# Fitting an antibody to an acidic loop and its neighboring helix

How does a protein grip a surface where carboxylates sit among hydrophobic side chains and exposed backbone? Covering hydrocarbon is favorable, but a polar group stripped of water needs a new partner. That is the problem at this site on an HMA domain-containing protein from Leisingera sp. ANG-M7, and the binder facing it is an antibody Fv.

Target sequence: MSIVGWRPGVRTIDLINKVKDLKSCRLGVAKREVDLLLASGDFQIGFEIDADDWEEVVRELNSIGVDVEISEGN

Starting antibody: VH: EVQLVESGPALVKPTQTLTLTCSFSGFSVSSENMAISWIRQPPGKALEWLALIASRGDNVYITYSSSLKTRLTISKDTSKSQVVLTMTNMDPVDTATYYCARSYPDGENGRRPAELWGRGTLVTVSS VL: QPVLTQPPSASGTPGQRVTISCSGSSSNIGLGSVSWYQQVPGTAPKLLIYGNSNRLSGVPDRFSGSKSATSASLAISGLQSEDEADYYCAARDSSEIGVMVFGGGTKLTVL

Antibody residues carry H: or L: for the heavy or light chain, target residues have no prefix, and numbering is sequential along each chain. The template is the best design so far. All structures and binding outcomes here are computational estimates, and none has been measured.

## 1. L:M100K

L:Met100, in CDR-L3, only grazes the target's Asp42. What happens with lysine in its place?

The mutant comes out ahead in the prediction and becomes the template. Lysine forms a salt bridge with Asp42, probably helping because it offers a reach like methionine's with a complementary charge at the tip.

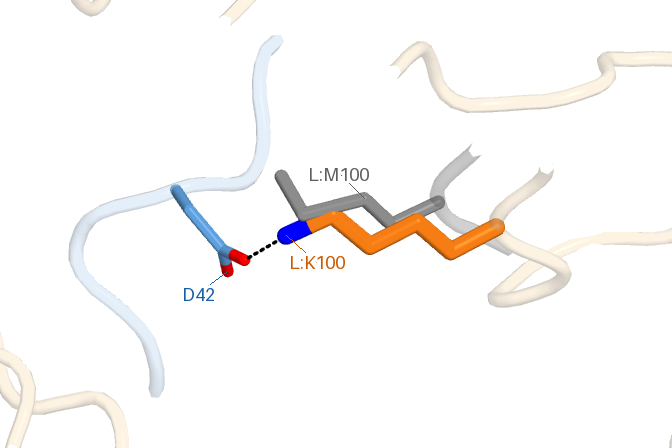
L:M100K beside Asp42, with the old side chain in gray, the new one in orange and the target in blue. Dashes in these pictures mark polar contacts in a single prediction; the text follows the consensus of the predictions, so the two can differ.

## 2. H:A54G

In CDR-H2, H:Ala54 lightly brushes Leu36. How does glycine compare?

It ranks lower, so alanine stays. No reliable pose emerges to explain this, although removing the methyl group may loosen the loop or its packing.

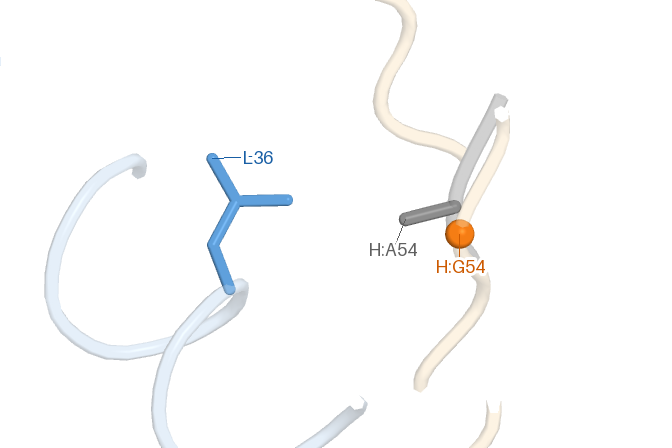
H:A54G with the target's Leu36.

## 3. H:R111S

H:Arg111, in CDR-H3, meets Val4 and Glu69 in the starting model but only skims Asp67 in the template. What does shortening it to serine do?

The change is predicted to impair binding severely and is dropped. The mutant cannot be placed with confidence, so the cause is uncertain; serine may lack the reach or charge needed here.

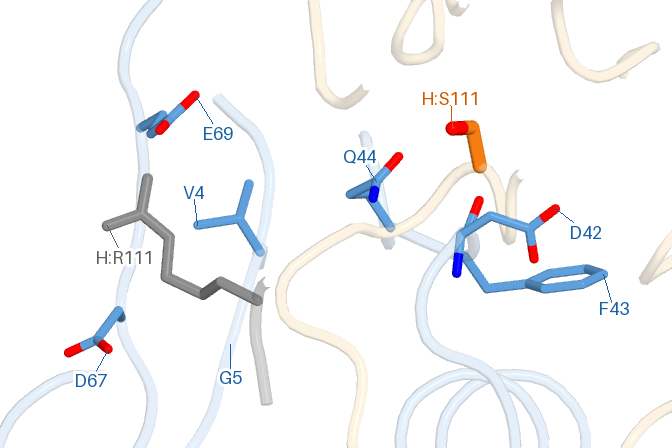
H:R111S laid onto the template's pose, with target residues including Val4, Asp67 and Glu69.

## 4. H:R56I

H:Arg56, in CDR-H2, lies against Asp35 and Leu38 and pairs its charge with Asp35. What follows from an uncharged isoleucine?

The swap is predicted to be tolerated, ranking about level, and the template keeps arginine. Isoleucine preserves the packing, while H:Ser103 gains hydrogen bonds to the backbone of Gly41 and Asp42. Either the salt bridge is worth little or these gains offset its loss.

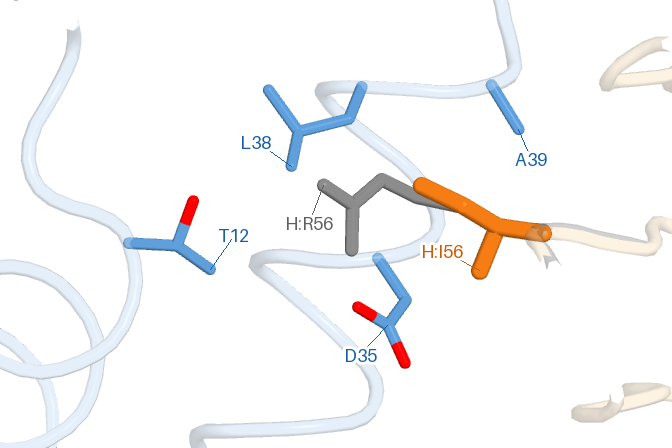
H:R56I among the target's Thr12, Asp35, Leu38 and Ala39.

## 5. H:D106G

H:Asp106, in CDR-H3, has no lasting contact with the target. Does replacing it with glycine matter?

This change is predicted to improve binding and is carried forward. Glycine just reaches Trp6, the neighboring H:Pro105 backbone gains a hydrogen bond to that tryptophan, and H:Ala54 and H:Tyr61 settle against Ala39, although H:Arg56 loses its salt bridge. Glycine's small size and backbone freedom plausibly let the loop fit more closely.

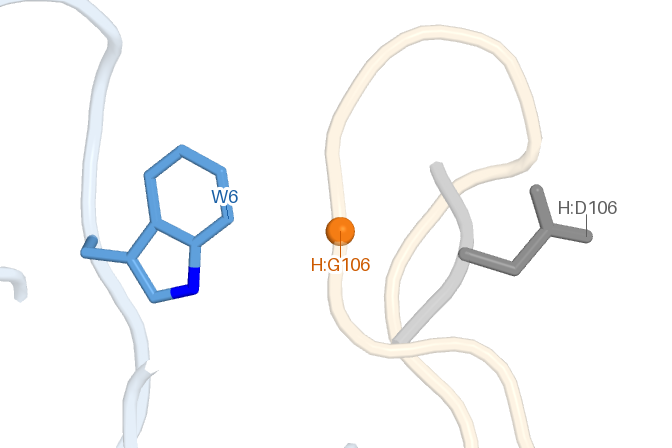
H:D106G with the target's Trp6.

## 6. H:M34V

H:Met34, in CDR-H1, makes no consistent contact across the interface. What might a shorter, branched valine do?

The mutant falls far behind in the prediction, and methionine remains. Valine does not engage the target either, but H:Ser103 loses its hydrogen bonds to Ser40 and Asp42, and H:Pro105 its bond to Trp6. Gains such as a bond from H:Tyr61 to Asp35 apparently fail to compensate. Methionine may support the binding loops from within.

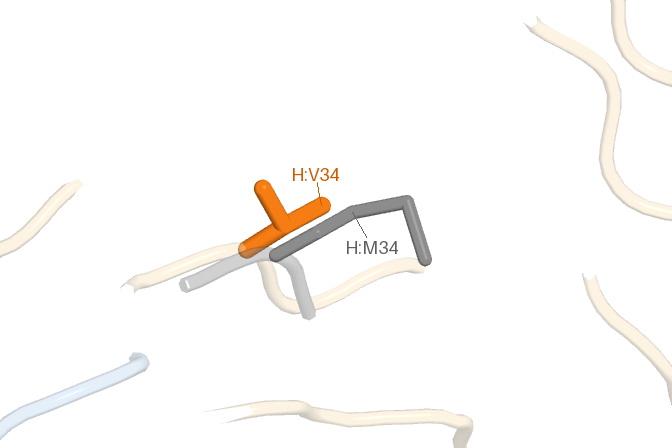
H:M34V, with the template laid onto the new pose and no target residue near enough to draw.

## 7. L:K100H

L:Lys100 now hydrogen-bonds to the Asp42 backbone and rests against Asp42 and Phe43. How does histidine fare here?

It is predicted to destabilize the complex, so lysine is retained. Histidine keeps the interactions with Asp42 but loses Phe43. Taken with methionine's result, this suggests that the position favors length and positive charge together.

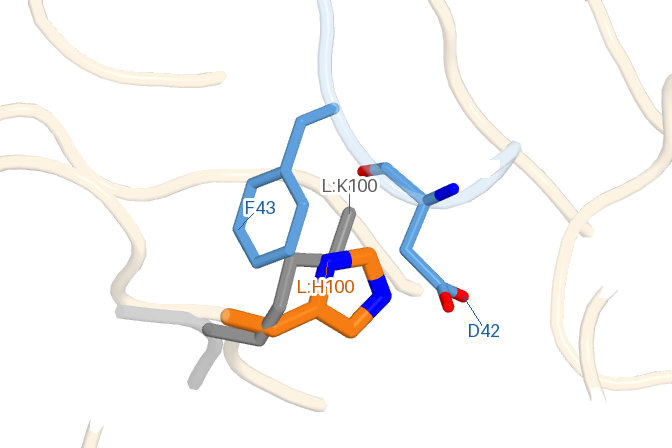
L:K100H beside the target's Asp42 and Phe43.

## 8. L:I97L

L:Ile97, in CDR-L3, lies along the target helix at Val29, Arg32 and Glu33. Does its isomer leucine behave any differently?

Leucine ranks lower and is set aside. It still meets Arg32 and Glu33 but no longer Val29. Since the volume is unchanged, the location of the branch probably governs the fit.

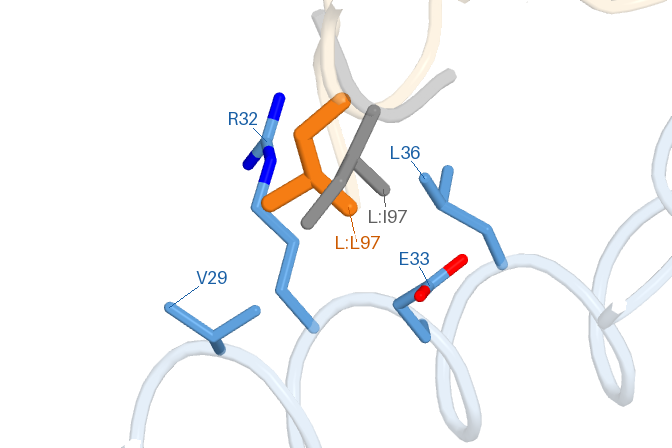
L:I97L with the target's Val29, Arg32, Glu33 and Leu36.

## 9. H:A35S

H:Ala35, in CDR-H1, sits against Ser40. What comes of adding a hydroxyl group by changing it to serine?

Serine is predicted to stabilize the complex and joins the template. It keeps the packing and adds a hydrogen bond to Ser40, likely satisfying a polar group at little cost in space.

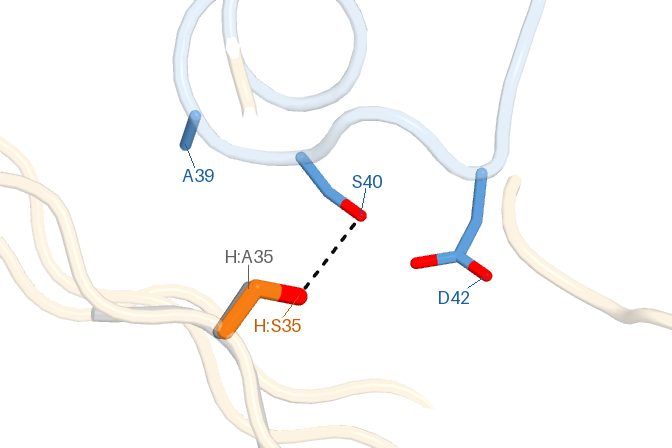
H:A35S near the target's Ala39, Ser40 and Asp42.

## 10. H:R112A

H:Arg112, in CDR-H3, makes only glancing contact with Gly41. What if it is trimmed to alanine?

The mutant comes out behind in the prediction and is not kept. Alanine finds no steady partner and the pose shifts: H:Arg56 regains its salt bridge to Asp35, but H:Leu52 leaves Asp42 and Phe43, and H:Ala54 leaves Ala39. H:Arg112 may help set the docking geometry indirectly.

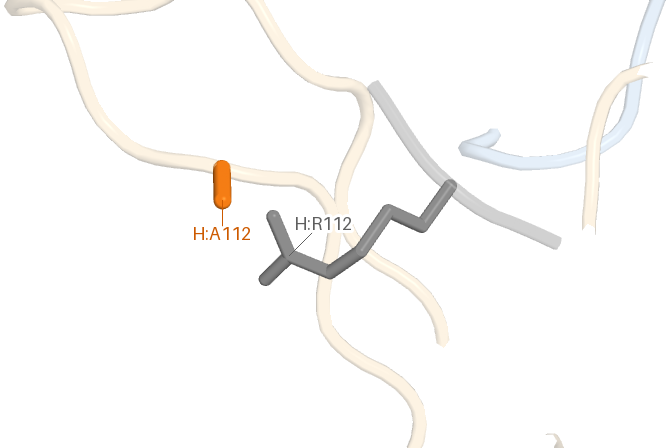
H:R112A, with the template overlaid on the new pose and no target residue within drawing range.

## 11. H:S55N

H:Ser55, in CDR-H2, scarcely reaches Ala39. Does the larger asparagine make a difference?

The ranking is essentially unchanged, and serine stays. Asparagine has the same marginal contact, suggesting that neither side chain contributes much to the interface.

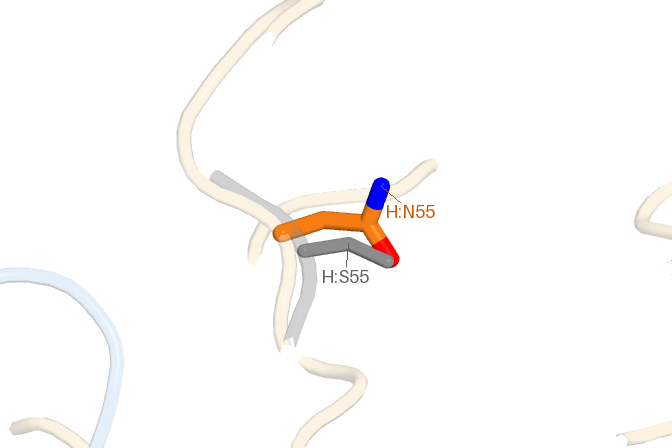
H:S55N, with no target residue close enough to show.

## 12. L:R92Y

L:Arg92, in CDR-L3, forms a salt bridge with Glu33 and a hydrogen bond to the Gln44 backbone. What does tyrosine make of this setting?

The change is predicted to be very damaging and is discarded. Tyrosine instead hydrogen-bonds to Asp42 and presses against Asp42 and Phe43. H:Leu52 loses its hold on those residues, and H:Ser35 its bond to Ser40. The ring seems to sacrifice a charge pair while disturbing its neighbors.

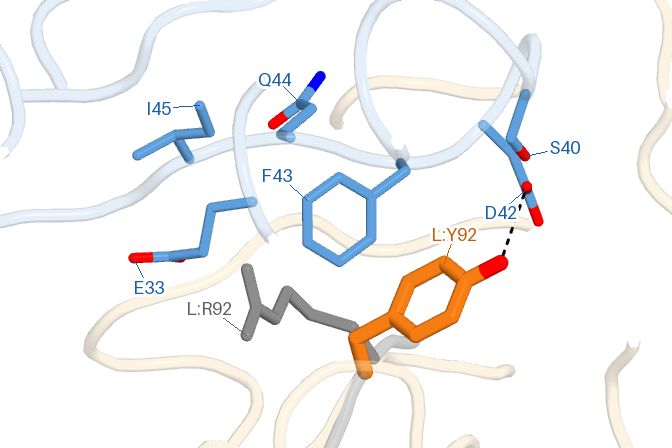
L:R92Y with target residues including Glu33, Asp42, Phe43 and Gln44.

## 13. H:P113A

The ring of H:Pro113, in CDR-H3, rests on Asp42. How does the design respond to alanine?

It ranks far lower, so proline is kept. There is no trustworthy pose to inspect, but proline's restricted backbone may hold the loop in shape for binding.

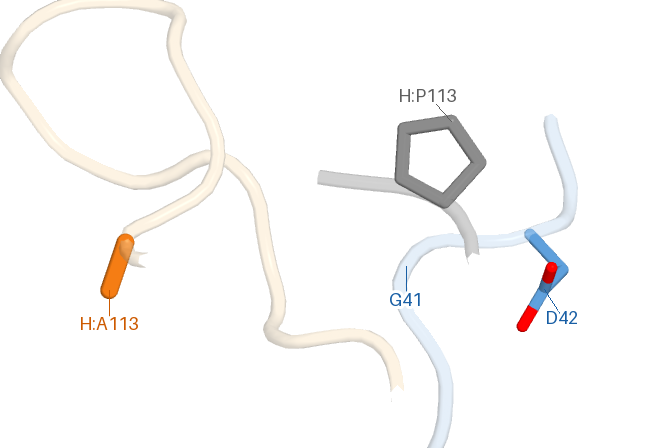
H:P113A laid onto the template's pose beside the target's Gly41 and Asp42.

## 14. L:I97Y

In the current template, L:Ile97 contacts Arg32 and Glu33. What happens when an aromatic tyrosine takes over?

Binding is predicted to be greatly impaired, and isoleucine stays. Tyrosine touches Val29 and Arg32 but gives up Glu33. Among other rearrangements, H:Thr63 loses Leu36 and L:Lys100 trades its backbone hydrogen bond for a salt bridge with Asp42. Reaching Val29 is evidently not enough; as with leucine, overall shape appears to matter.

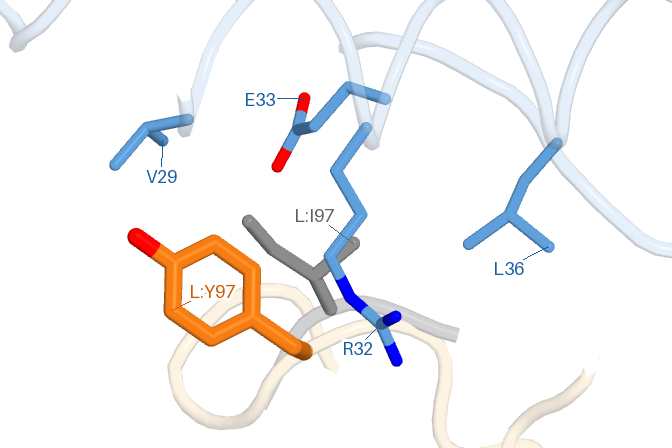
L:I97Y beside the target's Val29, Arg32, Glu33 and Leu36.

## 15. H:G106K

H:Gly106 sits at the edge of contact with Trp6. What would lysine's positive charge do where there was once an aspartate?

The mutant lands far behind in the prediction, leaving glycine in place. Lysine makes no stable contact and the pose moves. H:Arg56 picks up Thr12 and Asp35, while the H:Ser35 hydrogen bond and H:Leu52 packing disappear. Glycine outranks residues of either charge, which points to space or backbone freedom as the likely requirement.

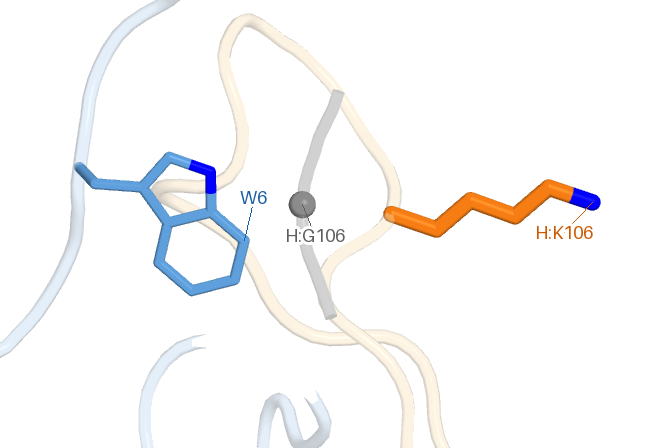
H:G106K with the target's Trp6.

## 16. L:R92F

L:Arg92 still links Glu33 and the Gln44 backbone. How does phenylalanine, a ring without tyrosine's hydroxyl, compare?

It is predicted to destabilize the complex markedly, so arginine remains. Like tyrosine, it lies against Asp42 and Phe43, and the same H:Leu52 and H:Ser35 interactions vanish, despite a salt bridge gained between L:Lys100 and Asp42. The shared trouble is probably lost charge, ring bulk or both.

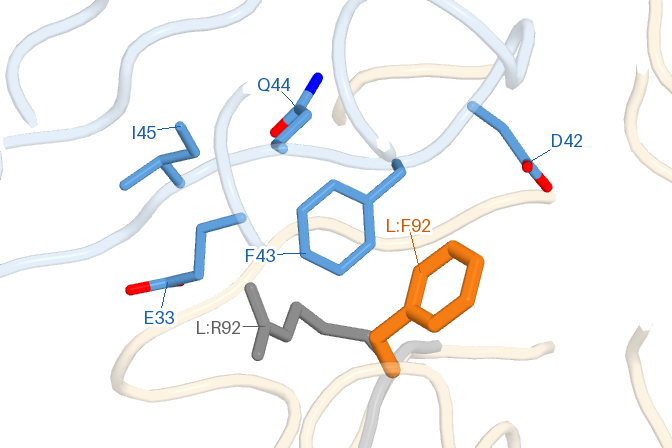
L:R92F among the target's Glu33, Asp42, Phe43, Gln44 and Ile45.

## 17. L:G51A

L:Gly51, in CDR-L2, makes faint contact with Glu69. What is the effect of alanine's extra methyl group?

The mutant ranks much lower and is not adopted. Alanine has no persistent target contact, and the contacts do not explain so large an effect. The loop may need a backbone conformation that favors glycine.

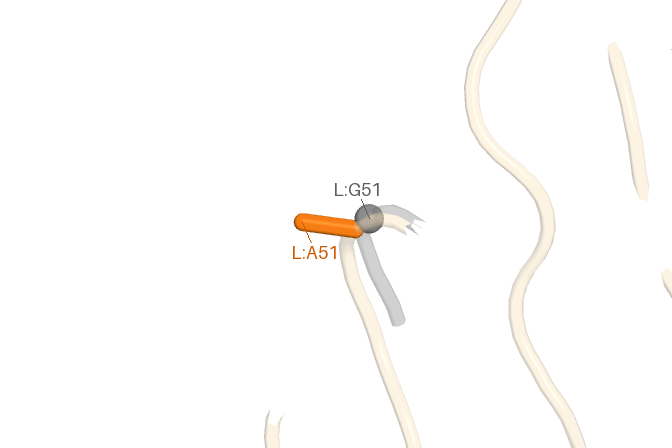
L:G51A, with no target residue near enough to appear.

## What the target asks of a binder

The best design combines L:M100K, H:D106G and H:A35S. It ranks far above the starting antibody, and its interface is predicted with moderate confidence.

Final antibody: VH: EVQLVESGPALVKPTQTLTLTCSFSGFSVSSENMSISWIRQPPGKALEWLALIASRGDNVYITYSSSLKTRLTISKDTSKSQVVLTMTNMDPVDTATYYCARSYPGGENGRRPAELWGRGTLVTVSS VL: QPVLTQPPSASGTPGQRVTISCSGSSSNIGLGSVSWYQQVPGTAPKLLIYGNSNRLSGVPDRFSGSKSATSASLAISGLQSEDEADYYCAARDSSEIGVKVFGGGTKLTVL

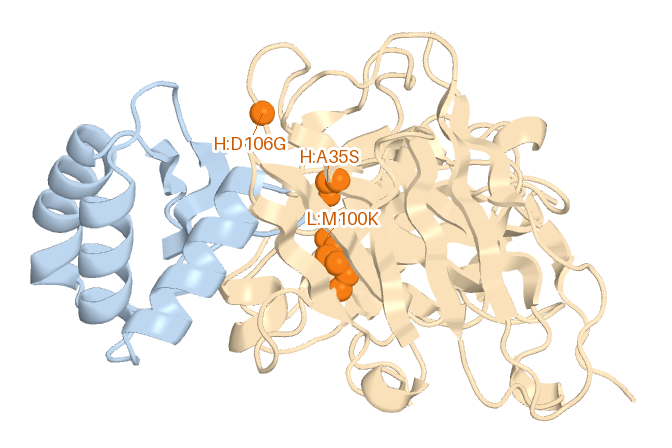
The final complex, with the target in pale blue, the antibody in pale orange and the side chains that differ from the start as orange spheres.

The predictions favor a binder that surrounds the target loop from Ser40 to Gln44 with polar partners and close packing. That means long, positive side chains at L:92 and L:100, a small hydroxyl at H:35, and proline at H:113. Arginine is preferred to serine at H:111, where in the final model it hydrogen-bonds to the backbone of Val4, Leu37, Ser40 and Phe43. H:Leu52 and H:Ser103 also engage the loop, though neither is varied here.

Along the helix, the predictions favor compact hydrophobic shapes, with isoleucine at L:97 and alanine at H:54, while tolerating asparagine at H:55 and isoleucine at H:56. They argue against aromatic rings at L:92 and L:97, against giving up glycine at H:106 or L:51, and against shortening H:Met34 or H:Arg112. Those last residues hardly meet the target, yet they may shape the loops that do.